Redesigning a minibinder against a META domain protein

The binder covers a patch of the META domain protein made of strands and neighbouring loops, where charged and polar side chains lie beside exposed hydrophobic ones. It is a helical minibinder of 88 residues. All structures and outcomes described here are computed predictions, and none comes from an experiment.

Target sequence: MKKMNGMLAMACIAAMIACDSGKRVTAEKLIGRWKIVEVNGKAVKAERAFFKFVKEGNTLRLHGNAGCNLMNTETEFDAKQPSSLSFSEPRVTIMDCPDLETESKILDAFEKVTQVKPGQSEKQLHLADKNGKSMLTLEKAAP

Starting binder sequence: NRRAKRFAKVFKRFKKMEYKDEKSQKLKELAKELESIFNKYESGKLSKEETIKKLEEILKELEEEFGDDPDGIILIETVKTMIKVLQA

In silico complex, binder last:
Amino acid sequence: MKKMNGMLAMACIAAMIACDSGKRVTAEKLIGRWKIVEVNGKAVKAERAFFKFVKEGNTLRLHGNAGCNLMNTETEFDAKQPSSLSFSEPRVTIMDCPDLETESKILDAFEKVTQVKPGQSEKQLHLADKNGKSMLTLEKAAP
Amino acid sequence: NRRAKRFAKVFKRFKKMEYKDEKSQKLKELAKELESIFNKYESGKLSKEETIKKLEEILKELEEEFGDDPDGIILIETVKTMIKVLQA
């Protein structure tokens, strides 16, 4: 990729500029309630599963449900291209329910998240790992 | 004991919580006390009945002071589960 063709270099620069000028995820956009609709790119039916991002002073916190159990954690967020987003180890209840397998997949994917990317619509986000692979797909829920 | 390891994990996660105010520090201290009680039960230093009594005392404090706090709710549910398991 170091061989410079004028059109190739312009195309690469334009693509990078478009990524930089794209809609990066801001803290304001992240705040609110999000339903979990995909894990590792596969649709899930986890009616109770959600993440709620709440600003508390200068800190962004997550309150949620991983499918069965309640969870809370702190976030580290920085608006970048792509925006960085990581979580402290979550505090999680240990209730029994019929579908703990889905919850386990959600929690496993959750621990790999290092960034947040726009989804295919204004109401969708991807939580991605360090390589940009979507680990969790979120859709905006009613407040 | 798989469930016992899950209880210990909950308390360890609260101990790792970064406290930013007096409330968070109180929850962290209660989680340390819960872990201590649990460890004493697992090692045979507390009887089942002594353990339940100590857990009920902490549960009352949690419900009175932290019943509306999201992290308090997690500890409350965890302690309730511990008591139920011990009584089974």
């Amino acid at each position: 990729m170091k061989k410079m063709n004028g059109m190739l270099a312009m195309a690469c620069i334009a693509a990078m500029i478009a990524c930089d000028s794209g809609k990066r995820v801001t803290a304001e956009k992240l705040i609110g309630r999000w339903k979990i609709v995909e894990v590792n790119g596969k649709a899930v039916k986890a009616e109770r599963a959600f993440f709620k991002f709440v600003k508390e002073g200068n800190t962004l916190r997550l309150h949620g449900n991983a499918g069965c159990n309640l969870m809370n954690t702190e976030t580290e967020f920085d608006a970048k291209q792509p925006s960085s987003l990581s979580f402290s180890e979550p505090r999680v209840t240990i209730m029994d329910c019929p579908d703990l397998e889905t919850e386990s997949k959600i929690l496993d994917a959750f621990e790999k998240v290092t960034q947040v990317k726009p989804g295919q619509s204004e109401k969708q986000l991807h939580l991605a790992d360090k390589n940009g692979k979507s680990m969790l797909t979120l859709e905006k829920a009613a407040p | 004991n798989r469930r016992a390891k899950r209880f210990a994990k909950v308390f360890k996660r609260f101990k790792k919580m970064e406290y930013k105010d007096e409330k968070s520090q109180k929850l962290k201290e209660l989680a340390k006390e819960l872990e201590s009680i649990f460890n004493k039960y697992e090692s045979g230093k507390l009887s089942k009945e002594e353990t339940i009594k100590k857990l009920e005392e902490i549960l009352k404090e949690l419900e009175e002071e932290f019943g509306d706090d999201p992290d308090g709710i997690i500890l409350i549910e965890t302690v309730k589960t511990m008591i139920k398991v011990l009584q089974a």

At the start, the binder's helix 1 lies along the target loop that runs from E89 to I94. Helix 4 meets the same loop and the target's strand residues, including R61, H63 and N72. Each round makes one substitution in the best design so far.

Round 1 makes K20R, in the loop after helix 1, and predicted affinity increases. The lysine's hydrogen bond to target T59 gives way to a salt bridge with target E74 and packing against target R61. These gains seem to outweigh the nearby positive charges of target R61 and R91. K20R is carried forward.

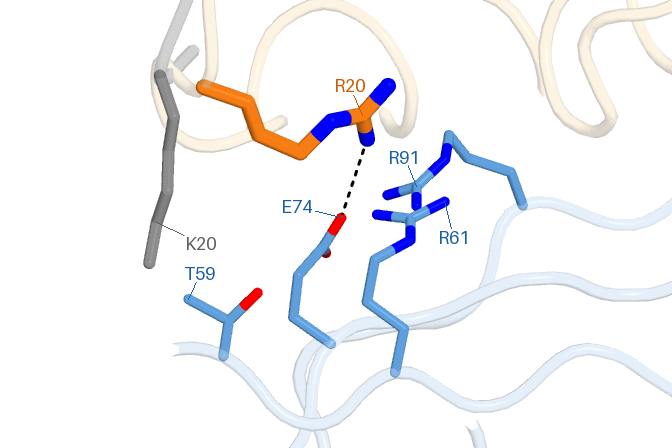
K20R with target T59, R61, E74 and R91, showing the old side chain in gray, the new one in orange and the target's residues in blue. In every panel, a dashed line is a polar contact in that particular model; the discussion ignores those that don't recur across predictions.

In round 2, I74V in helix 4 leaves predicted binding essentially unchanged. Isoleucine touches target M71, N72, R91, V92 and T93, whereas the shorter valine reaches only T93. The extra reach apparently adds little, but with no gain from valine, isoleucine stays.

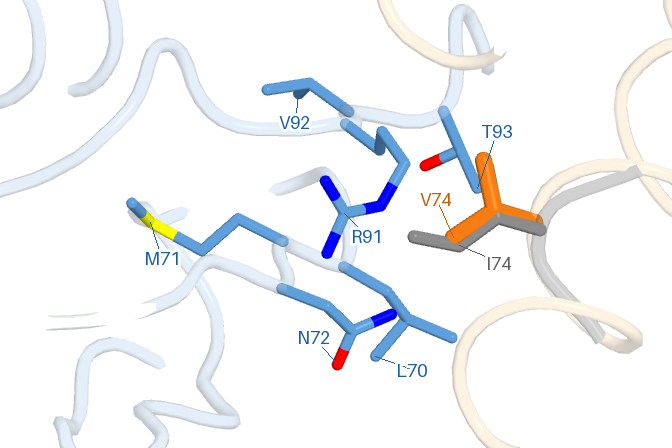
I74V with target L70, M71, N72, R91, V92 and T93.

Round 3 tries R6H in helix 1, which scores below the best design so far. Arginine rests against target I94, hydrogen-bonds to its backbone and forms a salt bridge with target D96. Histidine keeps only the packing, probably because it is shorter and mostly uncharged.

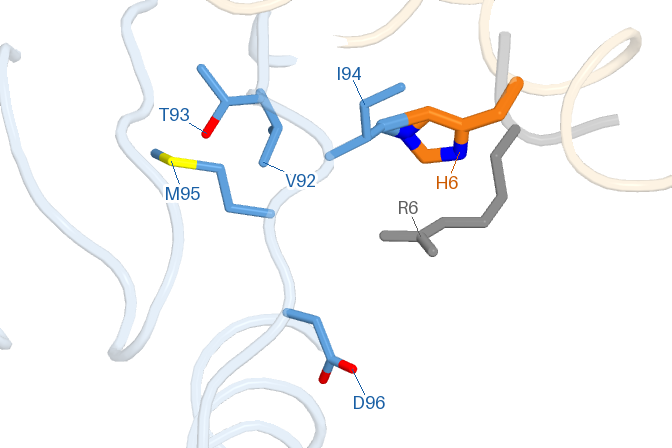
R6H with target residues V92 through D96.

R6I, in round 4, is also predicted to impair binding. Isoleucine still meets target I94, but its side chain can neither donate a hydrogen bond nor pair with target D96. Hydrophobic contact alone seems a poor replacement for arginine.

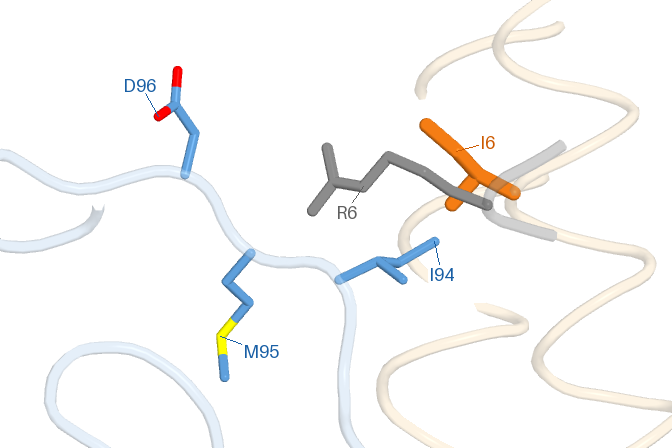
R6I with target I94, M95 and D96.

Round 5 introduces V10N in helix 1, and predicted affinity decreases. Valine only grazes target V92 and I94. Asparagine contacts I94 and hydrogen-bonds to the V92 backbone, but binder R6 loses its own backbone bond. The exchange may not repay the cost of stripping water from an amide.

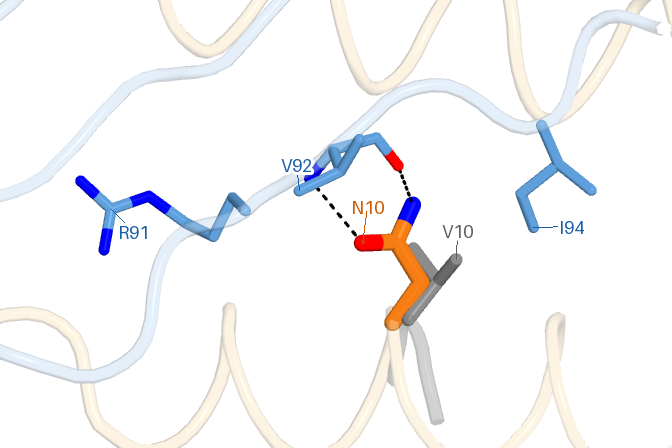
V10N with target R91, V92 and I94.

In round 6, I74M sharply reduces predicted binding. Isoleucine sits between a target strand and loop, but the methionine variant cannot be placed reliably on the target. A long, unbranched side chain may fit this spot badly, although there are no contacts to confirm it.

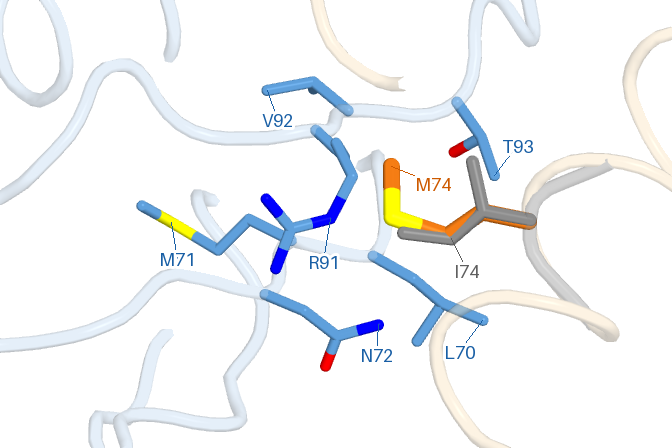
I74M laid onto the earlier design's pose, with target L70, M71, N72, R91, V92 and T93.

Round 7 tests I74L, which scores about level with the best design so far. Leucine keeps all of isoleucine's partners and adds target L70, with no clear benefit, so it is not adopted. The position appears to accept branched aliphatic side chains about equally.

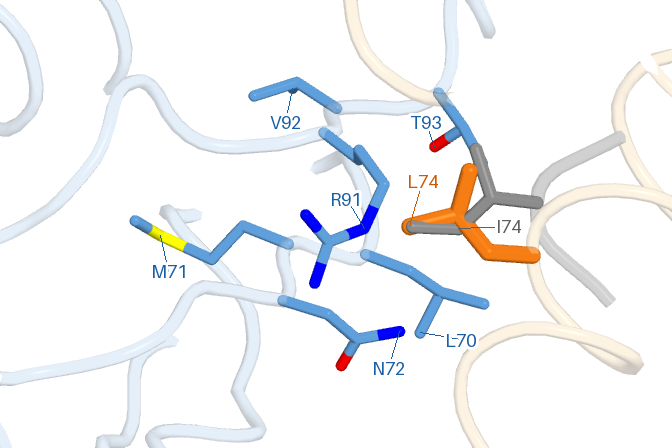
I74L with target L70, M71, N72, R91, V92 and T93.

With E77T in helix 4, round 8 leaves predicted affinity about the same. Threonine preserves glutamate's contact with target T93 and adds target M95, suggesting that the negative charge is dispensable. The design keeps E77.

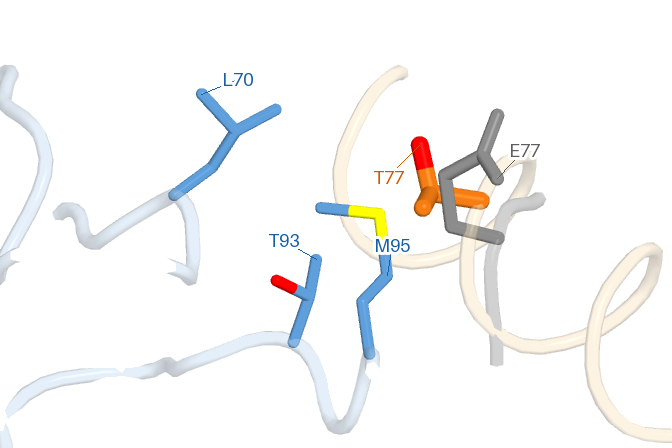
E77T with target L70, T93 and M95.

Round 9 places M17Y in the loop after helix 1, and the variant is inferior by the score. Methionine lies against target R91, while tyrosine settles on target E74 instead. Losing nonpolar cover for the arginine's long side chain may be the cost.

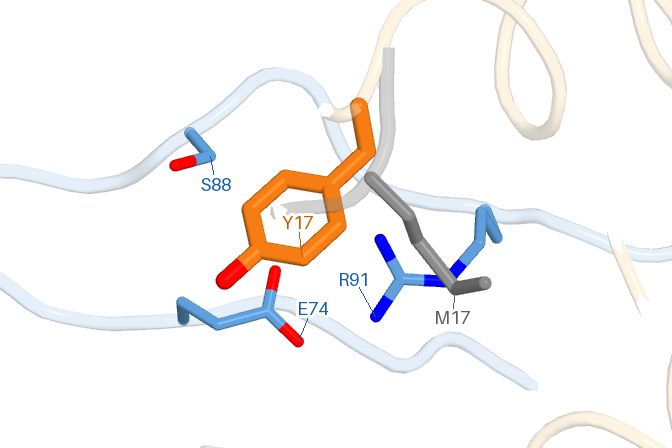
M17Y with target E74, S88 and R91.

In round 10, R6F causes a large decrease in predicted affinity. Like histidine and isoleucine, phenylalanine touches target I94 but gives up the backbone hydrogen bond and the salt bridge to target D96. The contacts do not explain why its penalty is so much greater.

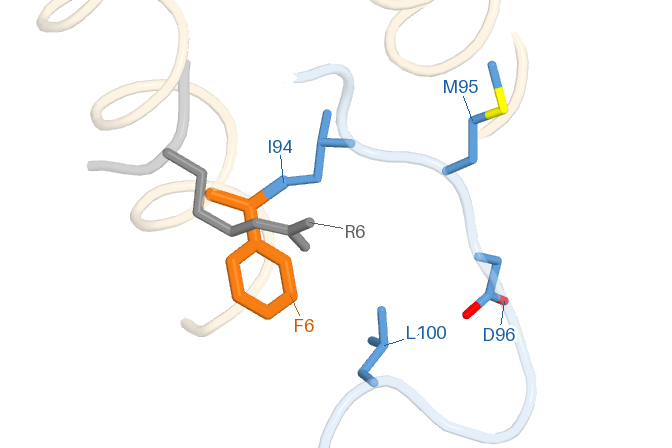
R6F with target I94, M95, D96 and L100.

Round 11 makes P70L in helix 4, and predicted binding is reduced. Both side chains lean on target H63, and the binder's backbone hydrogen bond to target N72 survives. The difference may lie in proline's ring, which restricts the backbone and often suits the first turn of a helix.

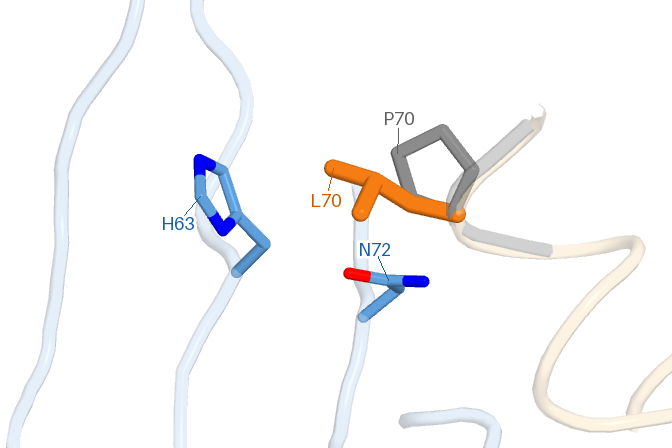
P70L with target H63 and N72.

P70K, in round 12, likewise scores below the best design so far. The contacts with target H63 and N72 persist, while binder I74 and E77 lose touch with target V92 and T93, respectively. Since a hydrophobic and a charged replacement both fall short, proline's shape is probably what matters.

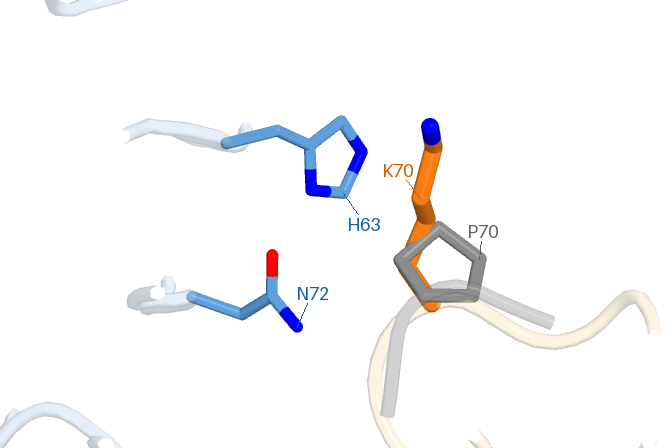
P70K with target H63 and N72.

Round 13 brings D71Q to helix 4, and predicted affinity decreases steeply. Aspartate forms salt bridges with target R61 and R91 and a hydrogen bond with target N72. Neutral glutamine manages only packing on N72 and a hydrogen bond to R91, and binder R6 loses its polar contacts too. A negative charge between the target's arginines appears central, even with target E74 close by.

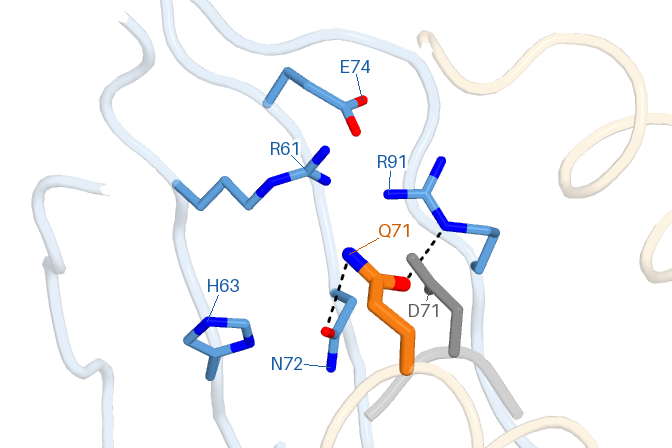
D71Q with target R61, H63, N72, E74 and R91.

In round 14, K16F in helix 1 makes no clear difference to predicted binding. The salt bridge to target E89 disappears, and phenylalanine finds no lasting partner. Binder R6 also loses its polar contacts, so these are not indispensable. New contacts from binder E18 to target T59 and E74 may compensate. K16 is retained.

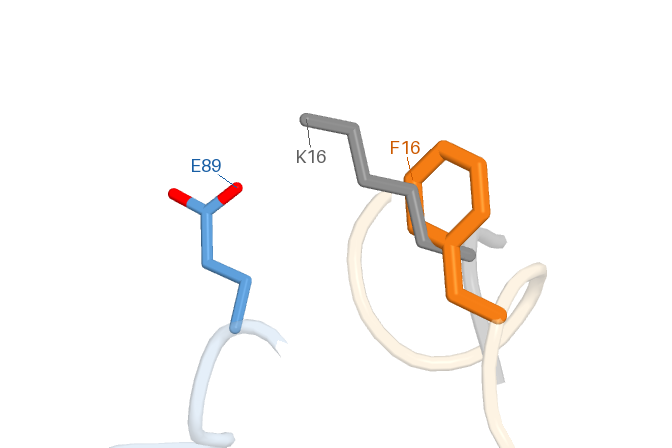
K16F with target E89.

Round 15 makes E18P in the loop after helix 1, and the result is superior by the score. Glutamate sits near the like charge of target E76, whereas proline is neutral and rests against target E74. Relief of repulsion, new packing and a stiffer loop could each contribute. E18P joins K20R in the best design so far.

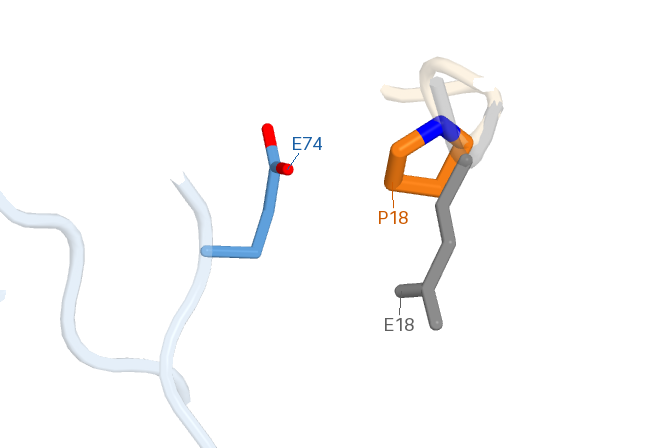
E18P with target E74.

M17Q, in round 16, is predicted to impair binding. Glutamine still touches target R91, but binder P18 parts from target E74 and binder T81 from target I94. Taken with the tyrosine result, this suggests that the position needs a side chain both flexible and nonpolar.

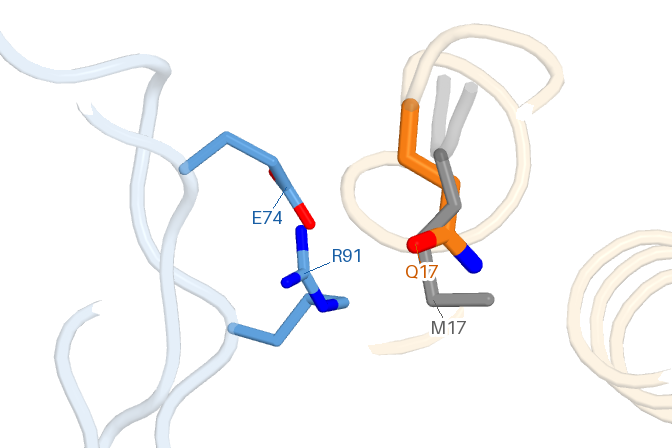
M17Q with target E74 and R91.

Round 17 tries F14A in helix 1, and predicted binding is reduced. The phenyl ring lies against target R91, which alanine scarcely reaches, and binder R6 and K16 lose their salt bridges. The ring probably both covers the arginine and helps to seat the helix.

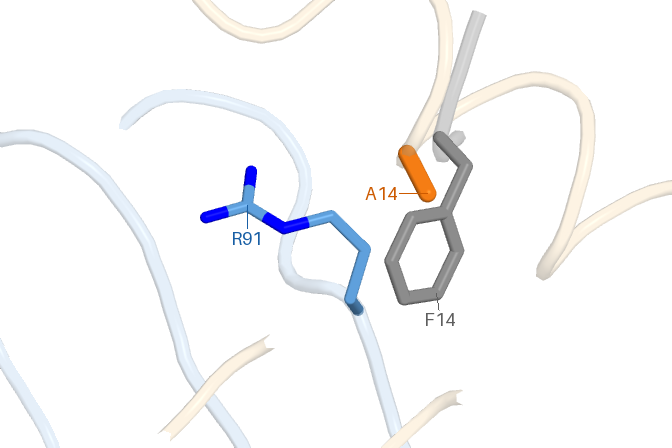
F14A with target R91.

In round 18, T78I in helix 4 is predicted to improve binding. Threonine has no consistent target partner, while isoleucine packs against target T93 and I94, and binder V10 also closes onto I94. The added hydrophobic contact seems to outweigh the loss of salt bridges from binder R3 and R6 to target D96. T78I is kept.

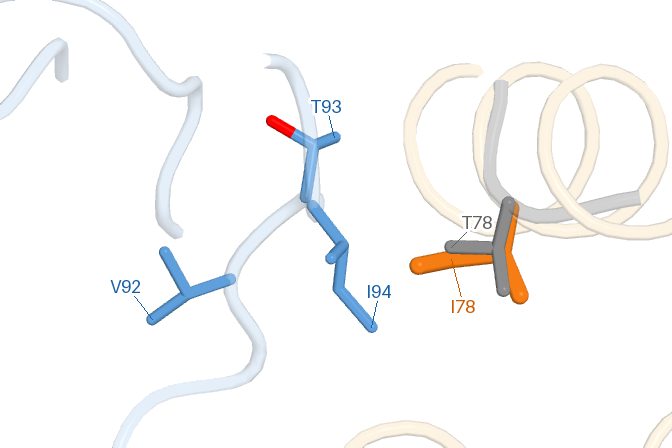
T78I with target V92, T93 and I94.

The best design overall is K20R/E18P/T78I. It scores far above the starting binder, and its interface is modelled with confidence. In this complex, binder R20 still lies against target R61, but its salt bridge is to target E56.

Final binder sequence: NRRAKRFAKVFKRFKKMPYRDEKSQKLKELAKELESIFNKYESGKLSKEETIKKLEEILKELEEEFGDDPDGIILIEIVKTMIKVLQA

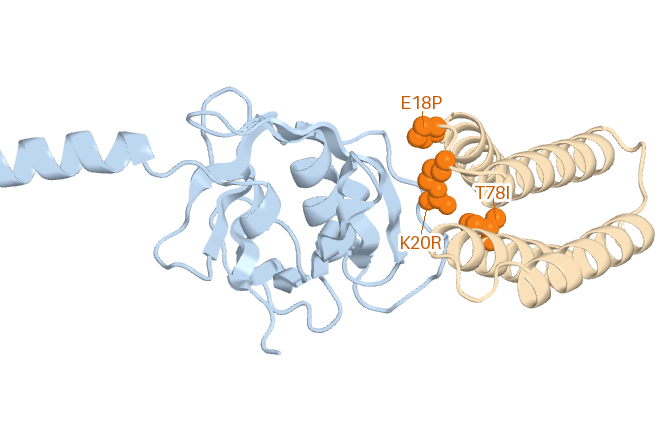
The final complex, with the target in pale blue, the binder in pale orange and the K20R/E18P/T78I side chains as orange spheres.

The predictions favor a binder that engages the target's R61 and R91 through both charge and packing. Binder position 71 supplies an aspartate between them, while an aromatic ring at 14 and a methionine at 17 cover R91. In the binder's loop, proline at 18 and arginine at 20 suit the target's acidic neighbours, and proline at binder position 70 is preferred against target H63.

Around the target's T93 and I94, the predictions favor branched hydrophobic side chains: isoleucine, leucine or valine at binder position 74, isoleucine at 78 and valine at 10. Arginine is the best residue tried at binder position 6, although only its packing on I94 remains in the final model. Binder positions 16 and 77 tolerate the replacements tried. The changes to avoid are neutralizing position 71, placing methionine at 74 or phenylalanine at 6 and, at a smaller predicted cost, replacing P70, shrinking F14 or making position 10 or 17 more polar.